Target, the HNS binding protein from unclassified Studiervirinae: MSHPKHMTHKFNVSFDLKTVVPLEGAEAALQKIVAHHKENVENKVPVTKQTVFAGLVAEAYETKGIEAAVVELMRFNLREMLKDELSSLFHNTEIKTMSPVTIKVVRD

Starting nanobody, numbered sequentially along the chain: EVQLVESGGGLVQPGGSLRLSCAASGGNANLRNSGWFRQAPGKEREFVAAINQYLFQIAYADSVKGRFTISADNSKNTAYLQMNSLKPEDTAVYYCAKLSLFKPPDWGQGTLVTVSS

The two are predicted to dock like this:
Amino acid sequence: MSHPKHMTHKFNVSFDLKTVVPLEGAEAALQKIVAHHKENVENKVPVTKQTVFAGLVAEAYETKGIEAAVVELMRFNLREMLKDELSSLFHNTEIKTMSPVTIKVVRD
Amino acid sequence: EVQLVESGGGLVQPGGSLRLSCAASGGNANLRNSGWFRQAPGKEREFVAAINQYLFQIAYADSVKGRFTISADNSKNTAYLQMNSLKPEDTAVYYCAKLSLFKPPDWGQGTLVTVSS
């Protein structure tokens, strides 16, 4: 009979965040994203995660308005921020992998 | 481990301008959450400016507001400090920092800025 040399488990971790976004700063960022997206399309820049994201935010802004665009922008920024911070924190620990971060809007 | 290298320091006359750069390399080299600090001789290191691009936040020390501008170019993993209307009181070693939510900052080696006639 053999014994395992390692014990391996998967965990799901979730939590809620409440954010307050300064509208002036968010609108300035949105305008830059929309302009950059138009330039990328005009110059036929290759498809990347960043160009797909810029397109989704620009479309949300043009078709659904500023609130929807801010939500999409914040979902992306929070996903990237948490990925960056947690990857750094977990480096050289027993936490060997982390799935992509899932961000969804929660209504009060 | 991230490595930060500042450049752009030097000697400049009062009223002049300098642009400092901070290049990040190594693991997790982005500077979306980063800052500039400075330390004059005989003084403690003090906050100058910070940017968090994830949260749309920029902050400045009162002594530099309106004169200094922080920015970051994520495609180049580089942060900048544009310093205008420089004063002798701005003389210091300027340090770039990669800021983090859950751990202490990573620091560069510093670049000397001297403002004198």

All structures and effects on binding described here come from computer prediction and have not been measured.

## Variant 1: positions 54 and 55

Tyr54→Trp and Leu55→Phe alter neighbors in the nanobody's CDR2. Tyr54 packs against target Glu80 and Met81 and hydrogen-bonds to Asp84 and, through its backbone, Asn77. Leu55 touches only Met81.

The pair is predicted to boost binding greatly, and this variant becomes the current lead. Trp54 gives up the Asp84 bond but keeps the other contacts and adds packing against Asn77. Phe55 reaches target Val21, Met74 and Leu78 as well as Met81, while binder Gln57 settles against Pro22. Fuller coverage of nonpolar surface probably explains the gain, though either replacement could contribute.

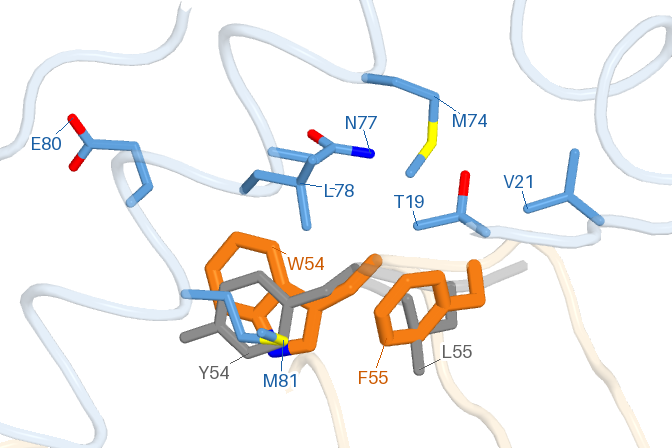
Tyr54→Trp and Leu55→Phe, with old side chains in gray, new ones in orange, and target residues including Val21, Met74, Asn77 and Met81 in blue. The close-ups each come from a single predicted structure, whose polar contacts are dashed; the text follows the consensus of the predictions, so the two can differ.

## Variant 2: position 101

Leu101→Tyr changes a CDR3 residue that lies against target Met81 and Glu85, with a backbone hydrogen bond to the latter.

The replacement is predicted to be beneficial and is carried forward. Tyr101 has the same partners, so the contacts do not explain the gain. A broad ring may simply cover this stretch of helix better.

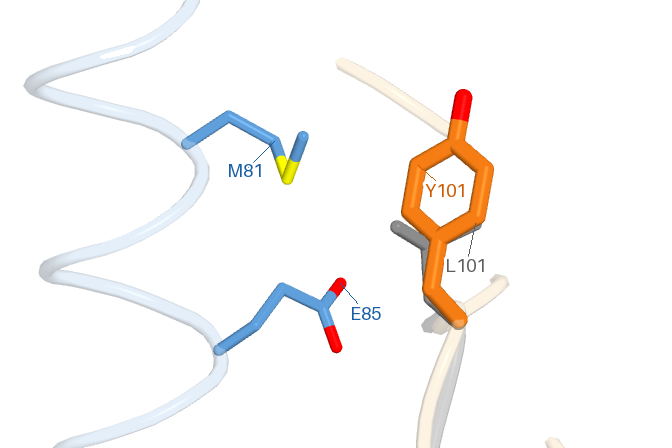
Leu101→Tyr beside target Met81 and Glu85.

## Variant 3: positions 30, 34, 100 and 102

Asn30→Leu and Ser34→Gly in CDR1 accompany Ser100→Asn and Phe102→Leu in CDR3. Asn30 hydrogen-bonds to target Asp84, Ser34 has no steady contact, and Ser100 grazes Glu85. Phe102 packs against Glu85, Leu86 and Leu89 and bonds to Glu85 through its backbone.

This variant is a better predicted binder and becomes the current lead. Leu30 packs against Asp84 and bonds to it through the backbone. Gly34 stays clear of the target, Asn100 still grazes Glu85, and Leu102 loses only Leu89. The packing at 30 may help, but no single replacement can be credited.

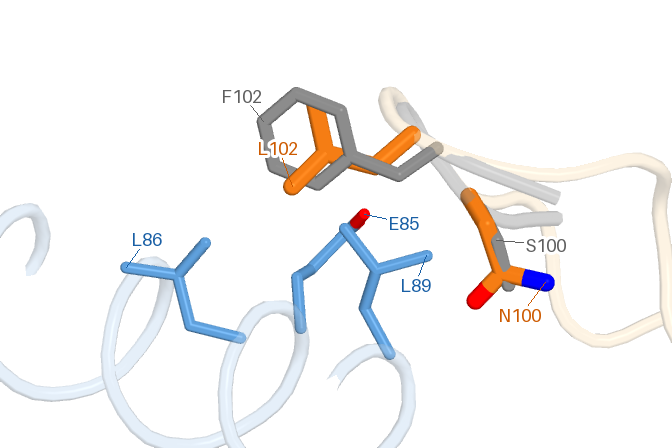
Phe102→Leu and Ser100→Asn with target Glu85, Leu86 and Leu89.

## Variant 4: position 55

Phe55→Leu replaces a ring that, in the current lead, spans target Thr19, Val21, Met74, Leu78 and Met81.

The calculation disfavors it, so Phe55 stays. Leu55 retains only Val21. Elsewhere, binder Leu30 stops packing against Asp84, and Asn100 takes over from Tyr101 in packing against Glu85. Leucine seems to lack the reach to bridge the target's loop and helix.

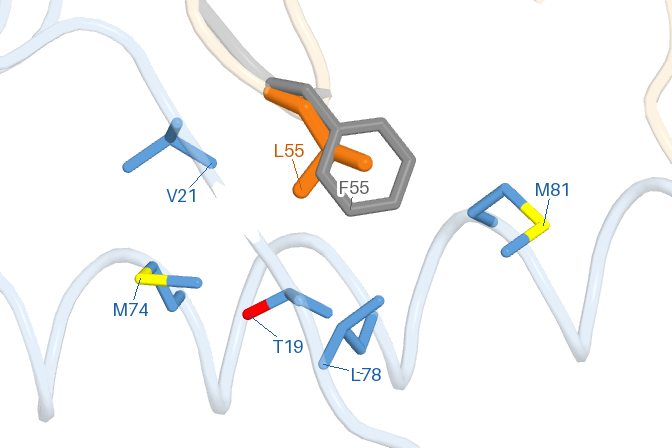
Phe55→Leu with target Thr19, Val21, Met74, Leu78 and Met81.

## Variant 5: position 56

Phe56→Val changes the CDR2 residue nestled among target Val21, Gly25, Ala26, Ala29, Leu73 and Met74.

It is expected to hurt binding and is dropped. Val56 touches only Val21 and Gly25, and binder Phe55 loses Val21. The short side chain probably leaves much of this hydrophobic pocket empty.

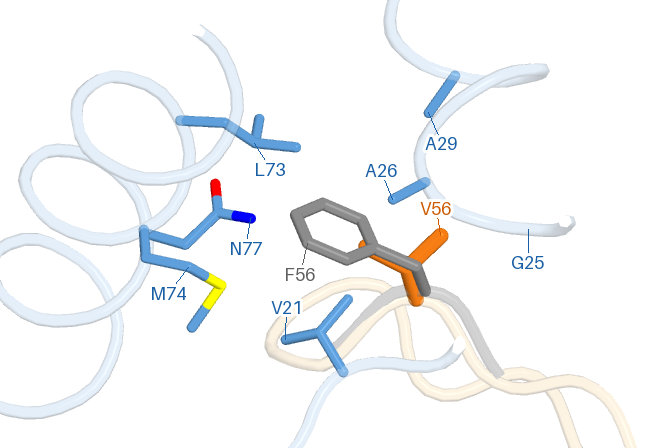
Phe56→Val with target Val21, Gly25, Ala26, Ala29, Leu73 and Met74.

## Variant 6: positions 56 and 101

Phe56→Trp changes the same pocket residue, while Tyr101→Arg replaces the ring lying on target Met81 and Glu85.

Predicted binding falls sharply, and neither is kept. Trp56 holds most pocket contacts but misses Ala29. Arg101 keeps only the backbone bond to Glu85 and forms no salt bridge. Binder Gln53 loses its backbone bond to Asn77, Phe55 loses Thr19, and Leu102 loses Leu86, though Glu1 gains a hydrogen bond to target His91. An oversized ring at 56, lost packing at 101, or both could be responsible.

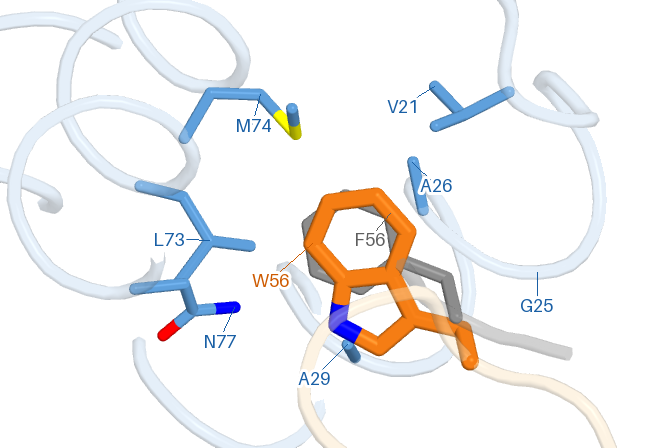
Phe56→Trp with target Val21, Gly25, Ala26, Ala29, Leu73 and Met74.

## Variant 7: position 55

Phe55→Asn puts a small amide in place of the ring touching target Thr19, Val21, Met74, Leu78 and Met81.

The result is a far poorer predicted binder, and the current lead stands. Asn55 merely brushes Val21 and Pro22. It is probably both too short and too polar for a patch that offers few hydrogen-bond partners.

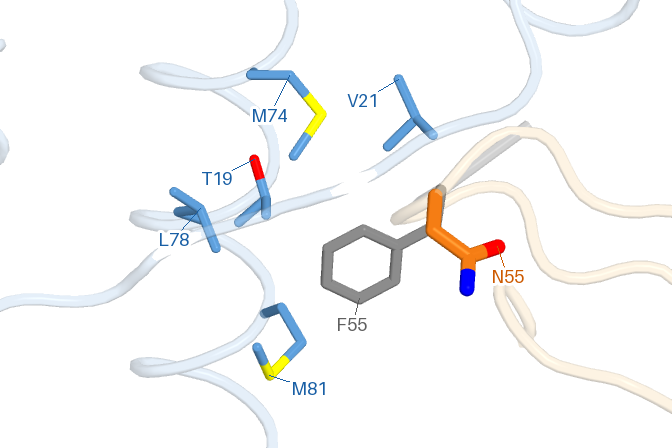
Phe55→Asn with target Thr19, Val21, Met74, Leu78 and Met81.

## Variant 8: positions 56 and 102

Phe56→Met is paired with Leu102→Phe. Phe56 fills the pocket around target Ala29 and Leu73, and Leu102 rests on Glu85 and Leu86.

The combination is predicted to be neutral and is not adopted. Met56 reproduces all the ring's contacts, while Phe102 keeps those of leucine and adds target Leu82. The pocket apparently accepts a long, flexible hydrophobic chain in place of a ring.

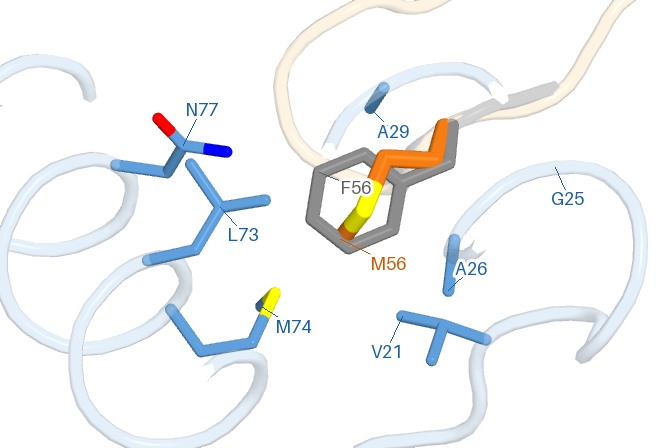
Phe56→Met with target Val21, Gly25, Ala26, Ala29, Leu73 and Met74.

## Variant 9: positions 55 and 98

Phe55→Met comes with Lys98→His in CDR3. Phe55 covers the patch from target Val21 to Met81, and Lys98 forms a salt bridge with Asp84.

Together they are predicted to diminish binding, so both are set aside. Met55 touches only Val21, and His98, shorter than lysine and mostly uncharged, makes no steady contact. This variant alone cannot separate lost packing from the lost salt bridge.

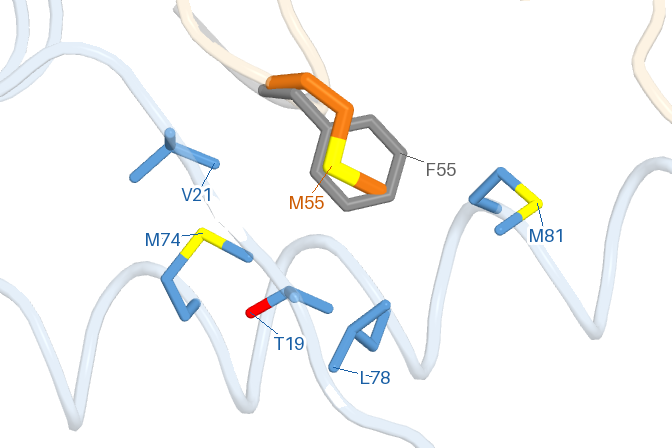
Phe55→Met with target Thr19, Val21, Met74, Leu78 and Met81.

## Variant 10: positions 55 and 102

Phe55→Ile and Leu102→Phe replace the residues on the target's Val21–Met74 patch and on Glu85 and Leu86, respectively.

The pair is predicted to be deleterious, and the current lead is unchanged. Ile55 reaches only Val21, whereas Phe102 again adds Leu82. Since Phe102 was present in the neutral variant 8, the short reach of isoleucine is the likelier cause.

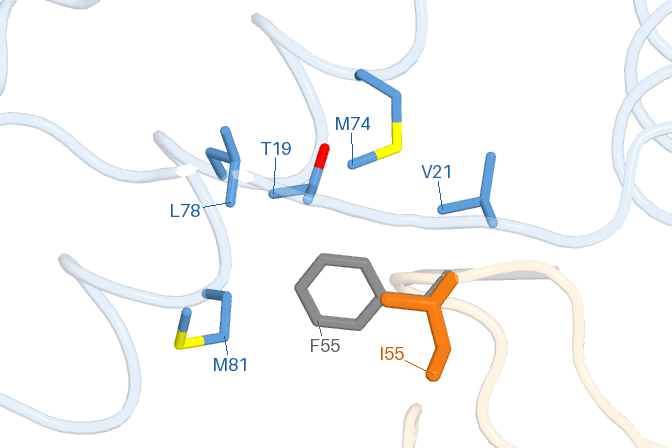
Phe55→Ile with target Thr19, Val21, Met74, Leu78 and Met81.

## Variant 11: positions 57 and 99

Gln57→Phe changes a CDR2 residue packed against target Pro22, and Leu99→Arg a CDR3 residue that skims Glu85.

The calculation shows no clear preference, and neither is carried forward. Phe57 only grazes Pro22, and Arg99 remains marginal to Glu85 despite their opposite charges. Both positions seem too peripheral for these side chains to matter much.

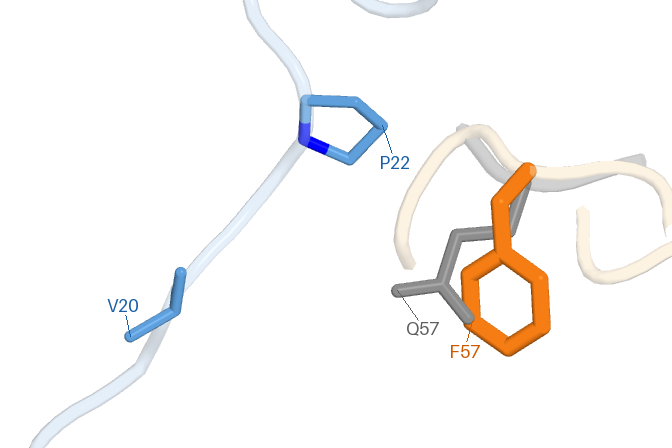
Gln57→Phe beside target Val20 and Pro22.

## Variant 12: position 55

Phe55→Met now stands alone, replacing the ring that contacts target Thr19, Val21, Met74, Leu78 and Met81.

Predicted binding is about the same, and Phe55 is retained. Met55 touches Val21 and Met74, while binder Tyr101 loses its packing on Glu85. Unlike leucine or isoleucine, methionine here reaches the helix at Met74, which may be enough. By comparison, Lys98→His looks like the main liability in variant 9.

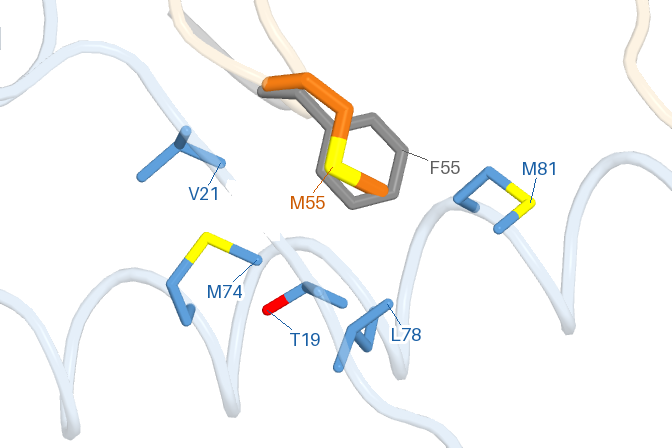
Phe55→Met with target Thr19, Val21, Met74, Leu78 and Met81.

## Variant 13: position 102

Leu102→Phe is made alone, at the residue that packs against target Glu85 and Leu86 and bonds to Glu85 through its backbone.

It is predicted to be neutral, so Leu102 stays. Phe102 keeps those contacts and adds Leu82 without evident benefit, suggesting that leucine already covers enough surface. This also supports attributing the decline in variant 10 to Ile55.

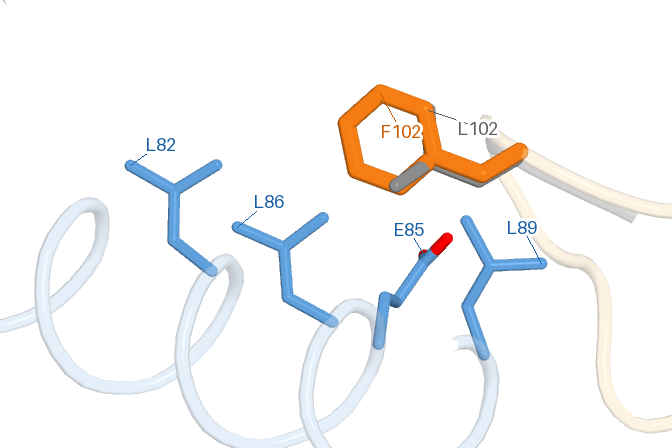
Leu102→Phe with target Leu82, Glu85, Leu86 and Leu89.

## Variant 14: position 102

Leu102→Asn swaps the side chain resting on target Glu85 and Leu86 for a polar one of similar size.

This replacement is disfavored by the calculation and is not kept. Asn102 preserves the backbone bond and adds hydrogen bonding to Glu85, including to its backbone, but the packing disappears. Binder Leu30 also stops packing against Asp84. Polar bonds that compete with water probably cannot make up for uncovering Leu86.

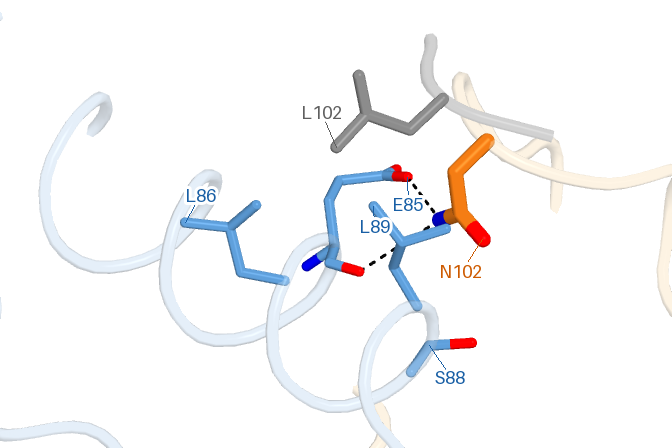
Leu102→Asn with target Glu85, Leu86, Ser88 and Leu89.

## Variant 15: positions 28, 56, 99 and 101

Asn28→Ser, Phe56→Leu, Leu99→Gly and Tyr101→Gly span all three CDRs. Asn28 and Leu99 lightly touch target Asp84 and Glu85, respectively. Phe56 fills the Ala29 pocket, and Tyr101 covers Met81 and Glu85.

The set is expected to hurt binding severely and is discarded. The predicted arrangement is too uncertain for contacts to be read. Shrinking two well-packed side chains while loosening CDR3 with glycines is a plausible cause, but the effects cannot be separated.

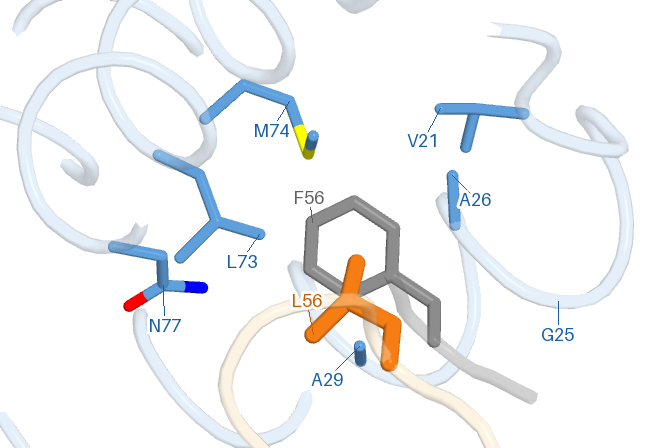
Phe56→Leu with target Val21, Gly25, Ala26, Ala29, Leu73 and Met74.

## Variant 16: positions 54, 100, 101 and 102

Trp54→Tyr, Asn100→Ser, Tyr101→Leu and Leu102→Phe restore starting residues. Trp54 lies on target Asn77, Glu80 and Met81, Asn100 grazes Glu85, Tyr101 covers Met81 and Glu85, and Leu102 rests on Glu85 and Leu86.

The calculation strongly disfavors this variant, and the current lead holds. Positions 54, 100 and 101 keep their partners, while Phe102 gains Leu89 but loses its backbone bond to Glu85. Binder Leu30 and Lys103 lose their hydrogen bonds to Asp84 and Ser88. Variant 2 suggests that Leu101 accounts for part of the decline. Tyr54 may add to it, but is never tested alone.

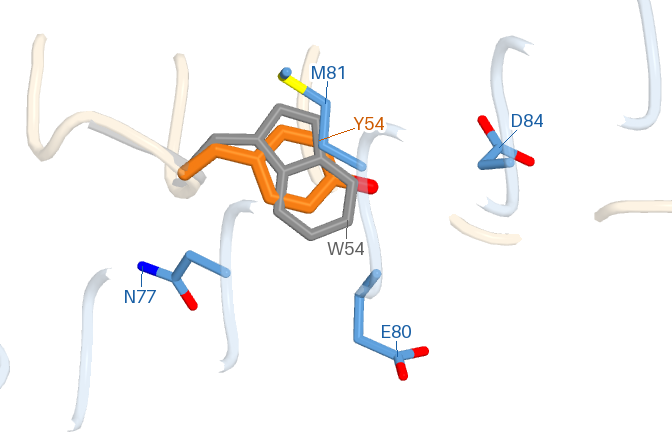
Trp54→Tyr with target Asn77, Glu80, Met81 and Asp84.

## What the predictions favor

The best design is variant 3, which carries Asn30→Leu, Ser34→Gly, Tyr54→Trp, Leu55→Phe, Ser100→Asn, Leu101→Tyr and Phe102→Leu. It is a far better predicted binder than the starting nanobody, with a confidently modelled interface.

Its sequence: EVQLVESGGGLVQPGGSLRLSCAASGGNALLRNGGWFRQAPGKEREFVAAINQWFFQIAYADSVKGRFTISADNSKNTAYLQMNSLKPEDTAVYYCAKLNYLKPPDWGQGTLVTVSS

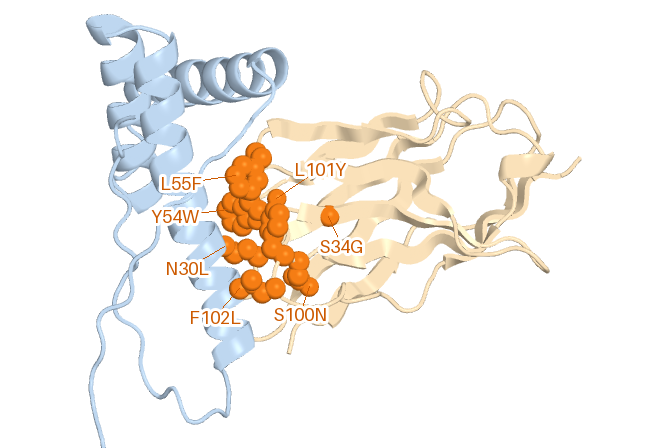
The whole final complex, with the target in pale blue, the binder in pale orange, and side chains that differ from the start as orange spheres.

The predictions favor a hydrophobic CDR2 that bridges the target's Thr19–Pro22 loop and the nearby helices. Binder position 55 needs enough reach to touch both Val21 and Met74, and position 56 should fill the pocket lined by Ala26, Ala29 and Leu73. Phenylalanine suits both, and methionine is tolerated at either. Trp54, lying across Asn77, Glu80 and Met81, is worth keeping, although its own contribution is not isolated.

In CDR3, the calculations prefer tyrosine to leucine at 101, over target Met81 and Glu85, and accept leucine or phenylalanine at 102, against Leu86. They also support keeping Lys98 paired with Asp84. Backbone bonds to Asn77, Asp84 and Glu85, and the bond from binder Lys103 to Ser88, complete the modelled interface.

The replacements to avoid, on these predictions, are leucine, isoleucine and especially asparagine at 55, valine at 56, and asparagine at 102. Trp56, Leu56, Arg101 and Gly101 are suspect, but appear only in combination with other changes. Although the target helix carries several acidic residues, neither added arginine forms a salt bridge, and well-fitted nonpolar packing looks like the more dependable route to predicted binding.